Interviewer: The starting design is an antibody Fv: VH: QVQLVQSGAEVKKPGASVKVSCKAFGYTDTKFSIHWVRQAPGQGLEWVGWINGSGNYTNYAQKFQGRVTMTRDTSISTAYMELSRLRSDDTAVYYCARWDKFIFGLSIWGQGTMVTVSS VL: DIQMTQSPSSVSASVGDRVTIACRASESVYSDLNWYQQRPGKAPQLLIYAASRLQSGVPSRFSGSGSGTDFTLTINSLQPEDFATYYCQQGDILPYTFGGGTKLEIK

Its target is a bacterial glyoxalase/fosfomycin resistance/dioxygenase domain-containing protein: MPITPCLVFNGNTREAIHYYAKVFGQDIPDIMEFGPGNGPDGQPFEKDVQSLVLHSQLIIHGTRVMFSDAMPHDPVAIGQNVTLALHLPDVQIIHETFDKLAQDGNVIMPIQKTFWSEAYGIVEDPLGVQWQLNHEVSEVTA

The two are predicted to dock like this:
């Protein structure tokens, strides 16, 4: 897929990766840190940057989701206008995933039947990411 | 130091209700799930249910569905469990415990509240 | 609901012994298995999470192993303060059920 979500956090991306790996039942992925020798023009990064996450990824139900840390001097703001929508054919997995995200999160819409779905819900996870969870009988392909 | 402190022991008659409180101390972030677990005298641990960090979502064990209500007041960092239509086999110590989202386990427990239901 | 079965229900052992406690889930819980220690008159305390990881402050004589459906807690070189009841709990799928407990007594 040519568009890939990348979740950016303010210094806690390693924690975020561990959280999402736990939620989605995956091993901790390889994590590439900034390190000392990757800076512009060959200059080493500052010490507080070297251990931050340059890149990592999880494959969540077949979709690549990338992770990185923002630079300490240019932090990100956690917004609400972009969400991650998970479409699955298994209603039980929809409920299980929703409950895991809801534990320390905030439920915006509990799982319920809608005119388009047998099970649909909206939850903000404890890292501030908003999820739509949607039962869908089969994937739509282009 | 992170703590959960529960309300004191209660003695109730069958048919009454009881409401147990659980207050969190020493946290910078109190948006964590609170689970309730009970233990009858001489018996094992029984999971009752949980309420999420924001207080707007709950899950109860089927056995308690319709008799238990879990709420919280985030302004005072306090969670509540109310059990209605009490009967003698509801006599137990009721614990609150904090869910830890990084380990999927109950990392911190309150001291317990003894609820005695006697006729 | 996932049933959690502990065995044995009680164990008598001496200080310095090695004790092993089993926990079996009725279906796979992967590695989402926790162990708790409850001393008489006290609240439970988390010992082990994710099947094998020690909670902070837990002595290294405690260890956990297993995945899927079969799990064990091992206490090497049993100490007097280890008299307690031990519970497993699955943390994978609601309701988060506990095992029936194993009471550890000194001979």
């Amino acid at each position: 897929m040519p568009i890939t979500p990348c979740l950016v956090f303010n210094g806690n991306t390693r924690e975020a990766i561990h959280y999402y790996a736990k939620v989605f039942g995956q091993d901790i992925p390889d994590i590439m840190e900034f390190g000392p020798g990757n800076g512009p023009d060959g200059q080493p990064f500052e010490k507080d940057v070297q251990s931050l996450v340059l890149h990592s990824q999880l494959i969540i139900h077949g979709t690549r989701v990338m992770f990185s840390d923002a630079m300490p001097h240019d932090p990100v703001a956690i917004g609400q206008n972009v969400t991650l929508a998970l479409h699955l054919p298994d209603v039980q997995i929809i409920h299980e995933t929703f409950d895991k995200l809801a534990q320390d999160g905030n439920v915006i819409m509990p799982i319920q039947k809608t005119f388009w779905s047998e099970a649909y819900g909206i939850v903000e996870d404890p890292l501030g990411v908003q999820w739509q969870l949607n039962h869908e009988v089969s994937e739509v392909t282009a | 130091q992170v703590q959960l402190v529960q309300s004191g022991a209660e003695v109730k008659k069958p048919g009454a209700s009881v409401k147990v409180s659980c207050k969190a101390f020493g946290y910078t972030d109190t948006k964590f799930s609170i689970h309730w677990v009970r233990q009858a005298p001489g018996q094992g641990l029984e999971w009752v249910g949980w309420i999420n960090g924001s207080g707007n979502y709950t899950n109860y064990a089927q056995k308690f569905q319709g008799r238990v209500t879990m709420t919280r007041d985030t302004s005072i960092s306090t969670a509540y469990m109310e059990l209605s239509r009490l009967r003698s086999d509801d006599t137990a110590v009721y614990y609150c415990a904090r869910w830890d989202k990084f380990i999927f386990g109950l990392s911190i427990w309150g001291q317990g509240t003894m609820v005695t239901v006697s006729s | 609901d996932i049933q959690m079965t502990q065995s044995p229900s009680s164990v008598s052992a001496s200080v310095g012994d090695r004790v092993t406690i089993a926990c079996r889930a009725s279906e796979s819980v992967y590695s989402d298995l926790n162990w708790y220690q409850q001393r008489p008159g006290k609240a439970p305390q988390l010992l082990i999470y994710a099947a094998s990881r020690l909670q902070s402050g837990v002595p290294s004589r405690f260890s956990g192993s297993g995945s899927g459906t079969d799990f064990t807690l091992t206490i090497n070189s049993l100490q007097p303060e280890d008299f307690a009841t031990y519970y497993c709990q699955q943390g994978d799928i609601l309701p988060y059920t506990f095992g029936g407990g194993t009471k550890l007594e000194i001979k």

How does the Fv sit on it?

Designer: All structures and outcomes here come from prediction, not measurement, and real binding may differ. With each chain numbered sequentially, the site centres on Gln103 in a target helix, surrounded by VH Ser33, His35, Trp50, Asn52 and Trp99 and VL Tyr96. VH CDR2 follows the adjoining target loop and strand to Val107, while VH CDR3 reaches target Glu15, Tyr19 and Lys22 on another helix. VL Asp32 and Asp92 form salt bridges with target Lys22 and Lys100, respectively.

Interviewer: Taking that as the reference, would VH F104W be expected to bind less well?

Designer: No, better binding is expected, and this mutant becomes the reference. Phenylalanine rests against target Lys22, Val23 and Lys100; tryptophan lies against Tyr19, Lys22 and Lys100. Its broader ring probably spans the two helices better. VH Ser33 also gains a hydrogen bond to target Asp104.

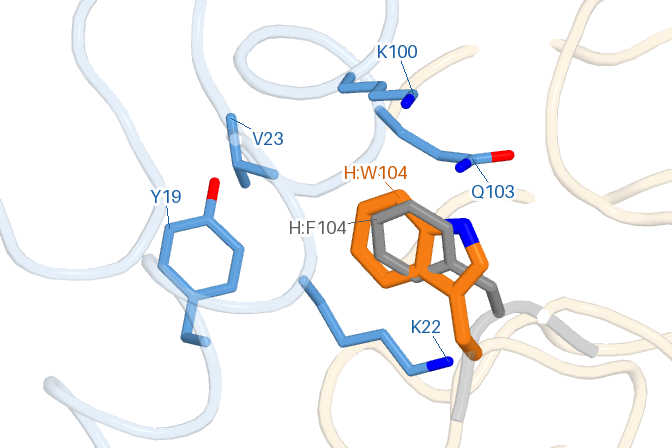
VH F104W, with the old side chain gray, the new one orange, and target residues including Tyr19, Lys22 and Lys100 blue. Here and below, any dashes link polar atoms that lie close in one sampled model; the text goes by what most predictions agree on, which may be fewer bonds.

Interviewer: Are VH G53A and F102L predicted to make a better or a worse binder?

Designer: A better one, by prediction, and both carry forward. VH Ala53 keeps the backbone hydrogen bond to target Gln103 and adds contact with Asp104. VH Leu102 still meets target Glu15 but leaves Tyr19. New hydrogen bonds link VH Trp50 to target Gln103 and VH Ser54 to target Gly105, though VH Lys101 loses its salt bridge to target Asp104. A snugger CDR2 may explain the gain, but neither change is isolated.

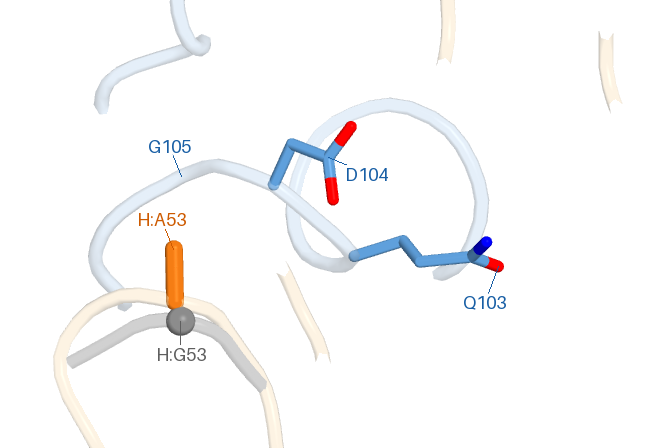
VH G53A beside target Gln103, Asp104 and Gly105.

Interviewer: I wonder whether VH W99Y with K101F weakens the predicted binding.

Designer: Yes, it is predicted to be far weaker. VH Tyr99 retains contact with target Gln103 and adds a hydrogen bond to Lys22, while VH Phe101 touches the same residues as the lysine it replaces. However, the newly gained bonds from VH Trp50 and Ser54 disappear.

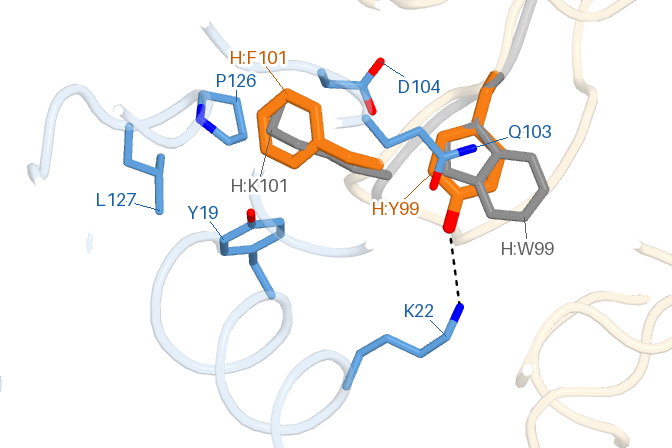
VH W99Y and K101F with target Tyr19, Lys22, Gln103, Asp104 and Pro126.

Interviewer: Would the VH N56D and Y57A mutant be expected to bind less well?

Designer: Yes, much weaker binding is expected, with no reliable placement on the target. In the reference, VH Asn56 hydrogen-bonds to target Asn106 and the Val107 backbone, and VH Tyr57 covers target Phe98, Ala102 and Val107 while bonding to Asp99. Aspartate lacks the amide donor and alanine lacks the ring, so either could be responsible.

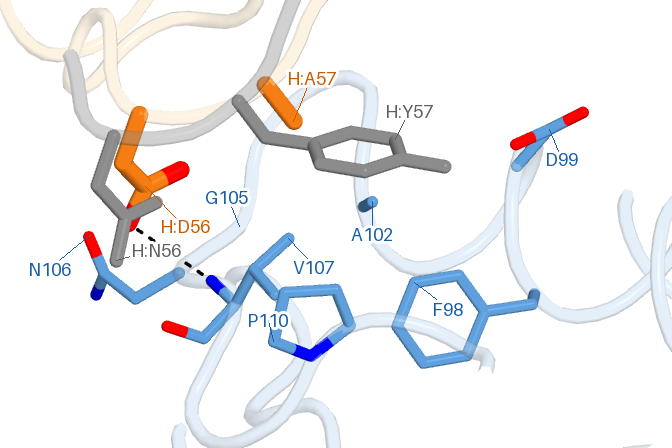
VH N56D and Y57A near target Phe98, Asp99, Asn106 and Val107.

Interviewer: How do you assess VH N52S with VL D92K, better or worse?

Designer: Far worse in predicted binding. VH Asn52 contacts target Gln103 and bonds to the Gly105 backbone, whereas the shorter serine only grazes them. VL Lys92 trades the salt bridge with target Lys100 for a backbone hydrogen bond. Lost reach and like charges plausibly both hurt.

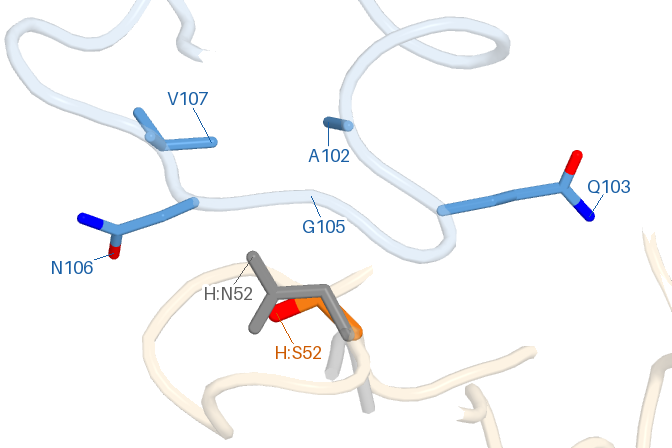
VH N52S beside target Ala102, Gln103 and Gly105.

Interviewer: Can you tell me if VH S33I with W104Y is predicted to give a weaker binder?

Designer: Yes, a far weaker one is predicted, and its pose is uncertain. Isoleucine lacks the hydroxyl that VH Ser33 offers target Asp104, and tyrosine has less ring surface for target Tyr19, Lys22, Val23 and Lys100. Either loss might matter.

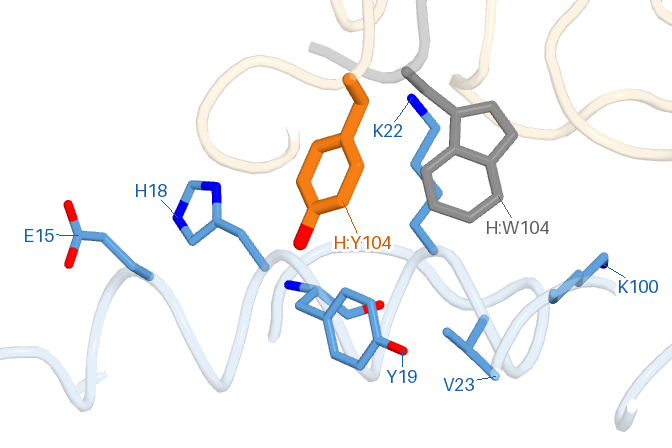
VH W104Y among target Tyr19, Lys22, Val23 and Lys100.

Interviewer: Is the mutant with VH K31Y and S54F expected to bind less well?

Designer: Yes, weaker binding is predicted. VH Tyr31 only brushes target Asp104, as the lysine does. VH Phe54 lies against target Gly105 and Asn106 without the serine's hydrogen bonds, even the one between backbones, and VH Trp50 loses its bond to target Gln103. The bulky ring may keep the backbones apart.

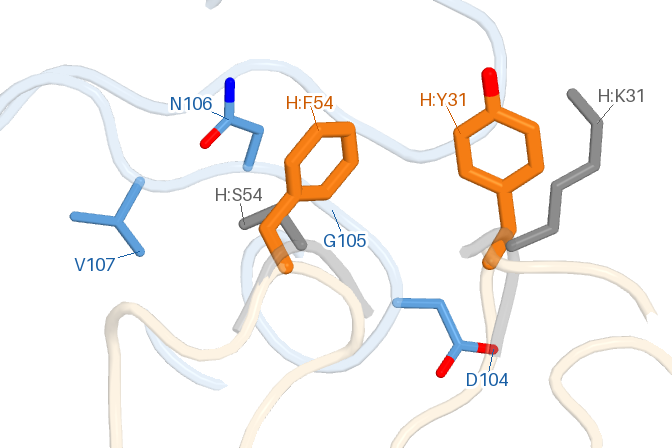
VH K31Y and S54F with target Asp104, Gly105 and Asn106.

Interviewer: Is the predicted binding better or worse with VH K31N and W104G?

Designer: Far worse, as modelled, and no dependable complex emerges. VH Lys31 sits at the edge of the interface, so removing the large VH Trp104 ring seems the likelier cause, though the pair cannot prove it.

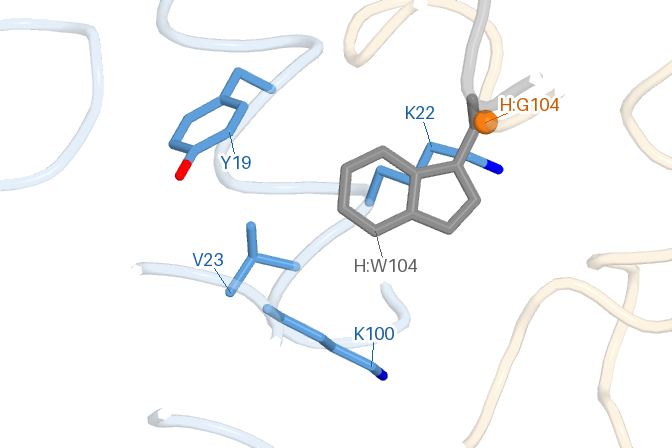
VH W104G facing target Tyr19, Lys22, Val23 and Lys100.

Interviewer: I wonder if VH N52S with Y57L is predicted to weaken binding.

Designer: Yes, computed binding is far weaker, with no trustworthy pose. Serine again shortens the side chain that reaches target Gly105. Leucine cannot supply tyrosine's hydrogen bond to target Asp99 and may fit the Phe98, Ala102 and Val107 patch poorly.

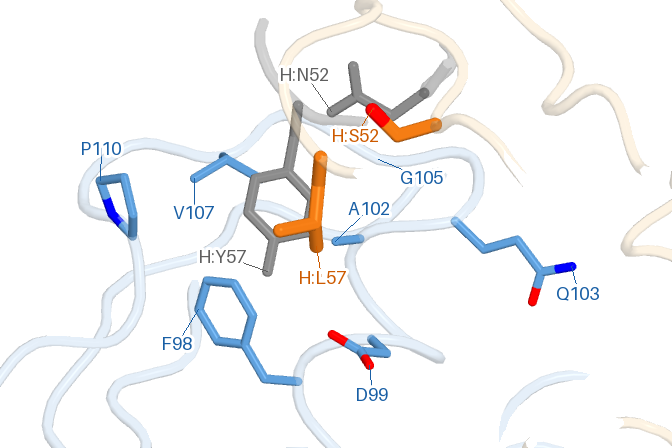
VH N52S and Y57L near target Phe98, Asp99, Gln103 and Gly105.

Interviewer: Would VH K31H with N56L be expected to bind less well?

Designer: Yes, a large drop is expected, and the mutant cannot be placed confidently. Leucine cannot reproduce asparagine's hydrogen bonds to target Asn106 and Val107, which probably matters more than the marginal contact at VH position 31.

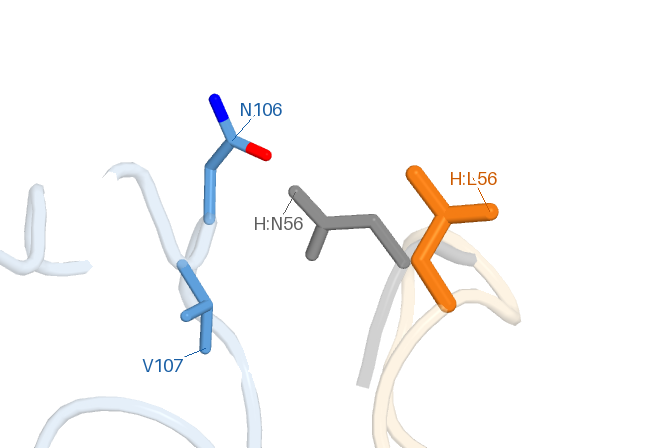
VH N56L beside target Asn106 and Val107.

Interviewer: Is VH W99Y alone predicted to make a better or a worse binder?

Designer: A far worse one, as modelled. Tyrosine keeps contact with target Gln103 and adds Lys22, but the neighbours shift. Despite gaining other contacts, VH Trp50 loses its bond to target Gln103 and VH Trp104 leaves target Tyr19. VH Ser54 also loses its backbone pairing with target Gly105. VH Trp99 may therefore brace the surrounding loops.

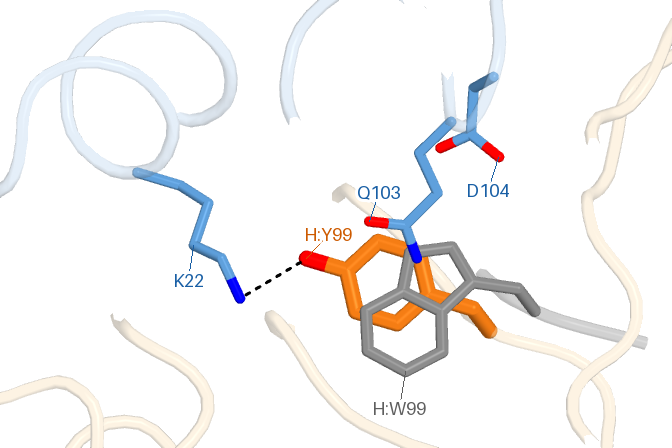
VH W99Y with target Lys22, Gln103 and Asp104.

Interviewer: Might VH Y57F with VL I93Y weaken the modelled binding?

Designer: Yes, it is predicted to be weaker. VH Phe57 keeps the hydrophobic contacts but has no hydroxyl for target Asp99. VL Tyr93 touches target Glu96 as isoleucine does, and VH His35 loses its bond to target Gln103. The missing hydrogen bonds are a plausible cause.

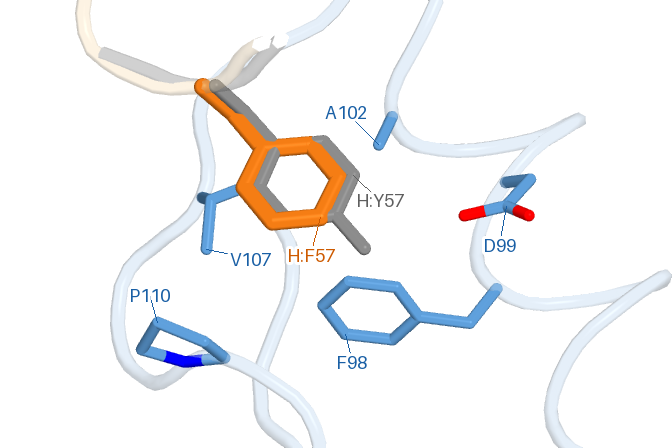
VH Y57F against target Phe98, Asp99, Ala102 and Val107.

Interviewer: Would VH W99L be expected to bind less well than the reference?

Designer: Yes, far weaker binding is predicted, without a settled pose. Leucine is hydrophobic too, so the size and flatness of the tryptophan ring beside target Gln103 seem to count.

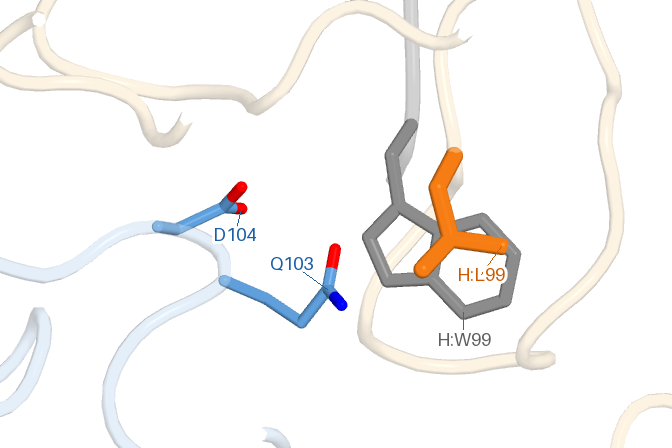
VH W99L beside target Gln103 and Asp104.

Interviewer: How do you assess VH S33T, better or worse?

Designer: Worse in predicted binding. Threonine still hydrogen-bonds to target Asp104 but gives up serine's contact with Gln103. VH Trp50, Asn52 and Ala53 also lose interactions with that glutamine, although VH Trp99 gains a bond to it. The extra methyl probably crowds a tight spot.

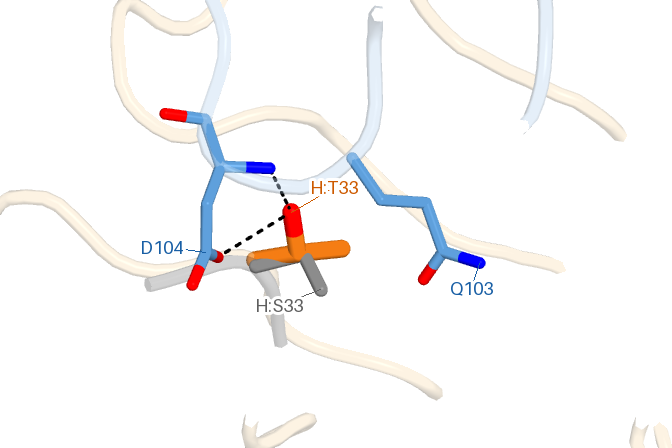
VH S33T beside target Gln103 and Asp104.

Interviewer: I wonder whether VH F32H with S54A is predicted to give a weaker binder.

Designer: It is predicted to be stronger, in fact, and becomes the reference. VH His32, like the phenylalanine, only skims target Asp104. VH Ala54 sheds the hydroxyl's hydrogen bonds but keeps the backbone pairing with target Gly105 and the contact with Asn106. The hydroxyl thus seems dispensable, though the contacts do not explain the gain.

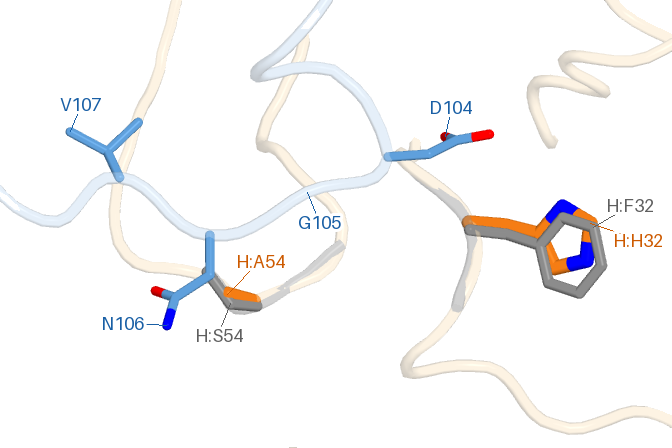
VH F32H and S54A with target Asp104, Gly105 and Asn106.

Interviewer: On this reference, would VH W99Y be expected to bind less well?

Designer: Yes, far weaker binding is expected. Tyrosine retains contact with target Gln103 and adds Asp104, so the contacts leave this drop unexplained.

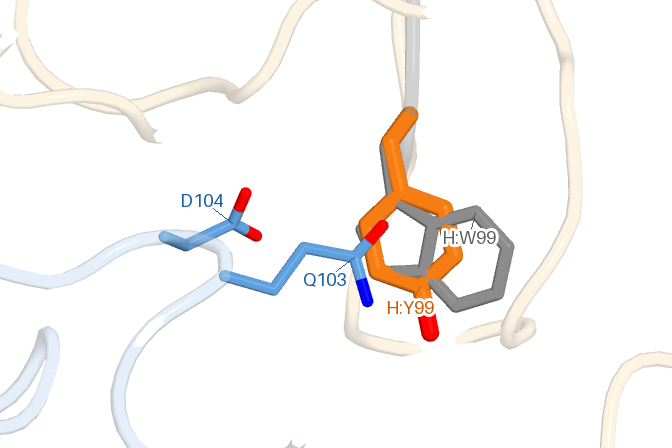
VH W99Y near target Gln103 and Asp104.

Interviewer: And do VH W99Y and K101F together make this reference better or worse?

Designer: Far worse, by prediction. VH Tyr99 meets target Gln103 and Asp104. VH Phe101 keeps the lysine's contacts with target Tyr19 and Pro126 and adds Asp104 and Leu127, while VL Ile93 leaves target Glu96. The added contacts apparently cannot make up for the tryptophan.

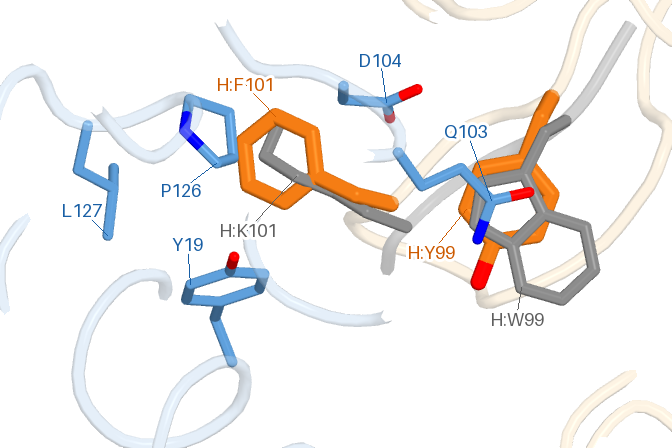
VH W99Y and K101F with target Tyr19, Gln103, Asp104, Pro126 and Leu127.

Interviewer: Which design is best overall?

Designer: The one carrying VH F32H, G53A, S54A, F102L and F104W, which has a confidently modelled interface and is predicted to bind far better than the start: VH: QVQLVQSGAEVKKPGASVKVSCKAFGYTDTKHSIHWVRQAPGQGLEWVGWINAAGNYTNYAQKFQGRVTMTRDTSISTAYMELSRLRSDDTAVYYCARWDKLIWGLSIWGQGTMVTVSS VL: DIQMTQSPSSVSASVGDRVTIACRASESVYSDLNWYQQRPGKAPQLLIYAASRLQSGVPSRFSGSGSGTDFTLTINSLQPEDFATYYCQQGDILPYTFGGGTKLEIK

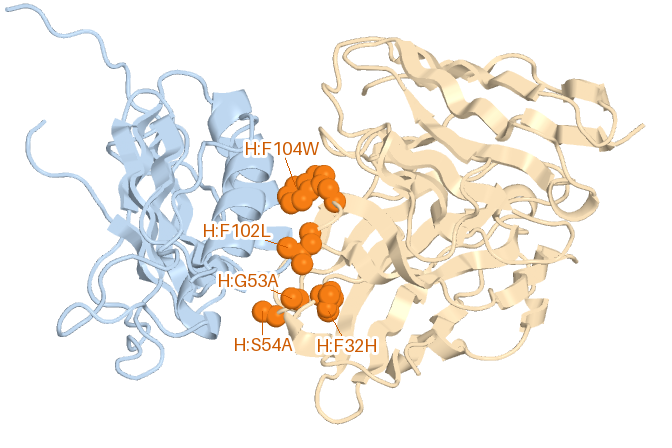
The final complex, with the target pale blue, the binder pale orange and the changed side chains as orange spheres.

Interviewer: What does this target want from a binder?

Designer: The predictions favor a close fit around target Gln103 and Asp104, with tryptophan at VH 99 and serine at VH 33, plus tryptophan at VH 104 across target Tyr19, Lys22 and Lys100. Paired changes give less certain support for small residues at VH 53 and 54 that let the backbones pair, asparagines at VH 52 and 56 to bond with the target backbone, and tyrosine at VH 57 for both ring and hydroxyl. The best design also keeps VL Asp32 and Asp92 opposite the target's lysines.

The predictions argue against tyrosine or leucine at VH 99 and branching at VH 33. More tentatively, they discourage bulk at VH 54, smaller side chains at VH 57 or 104, and positive charge at VL 92.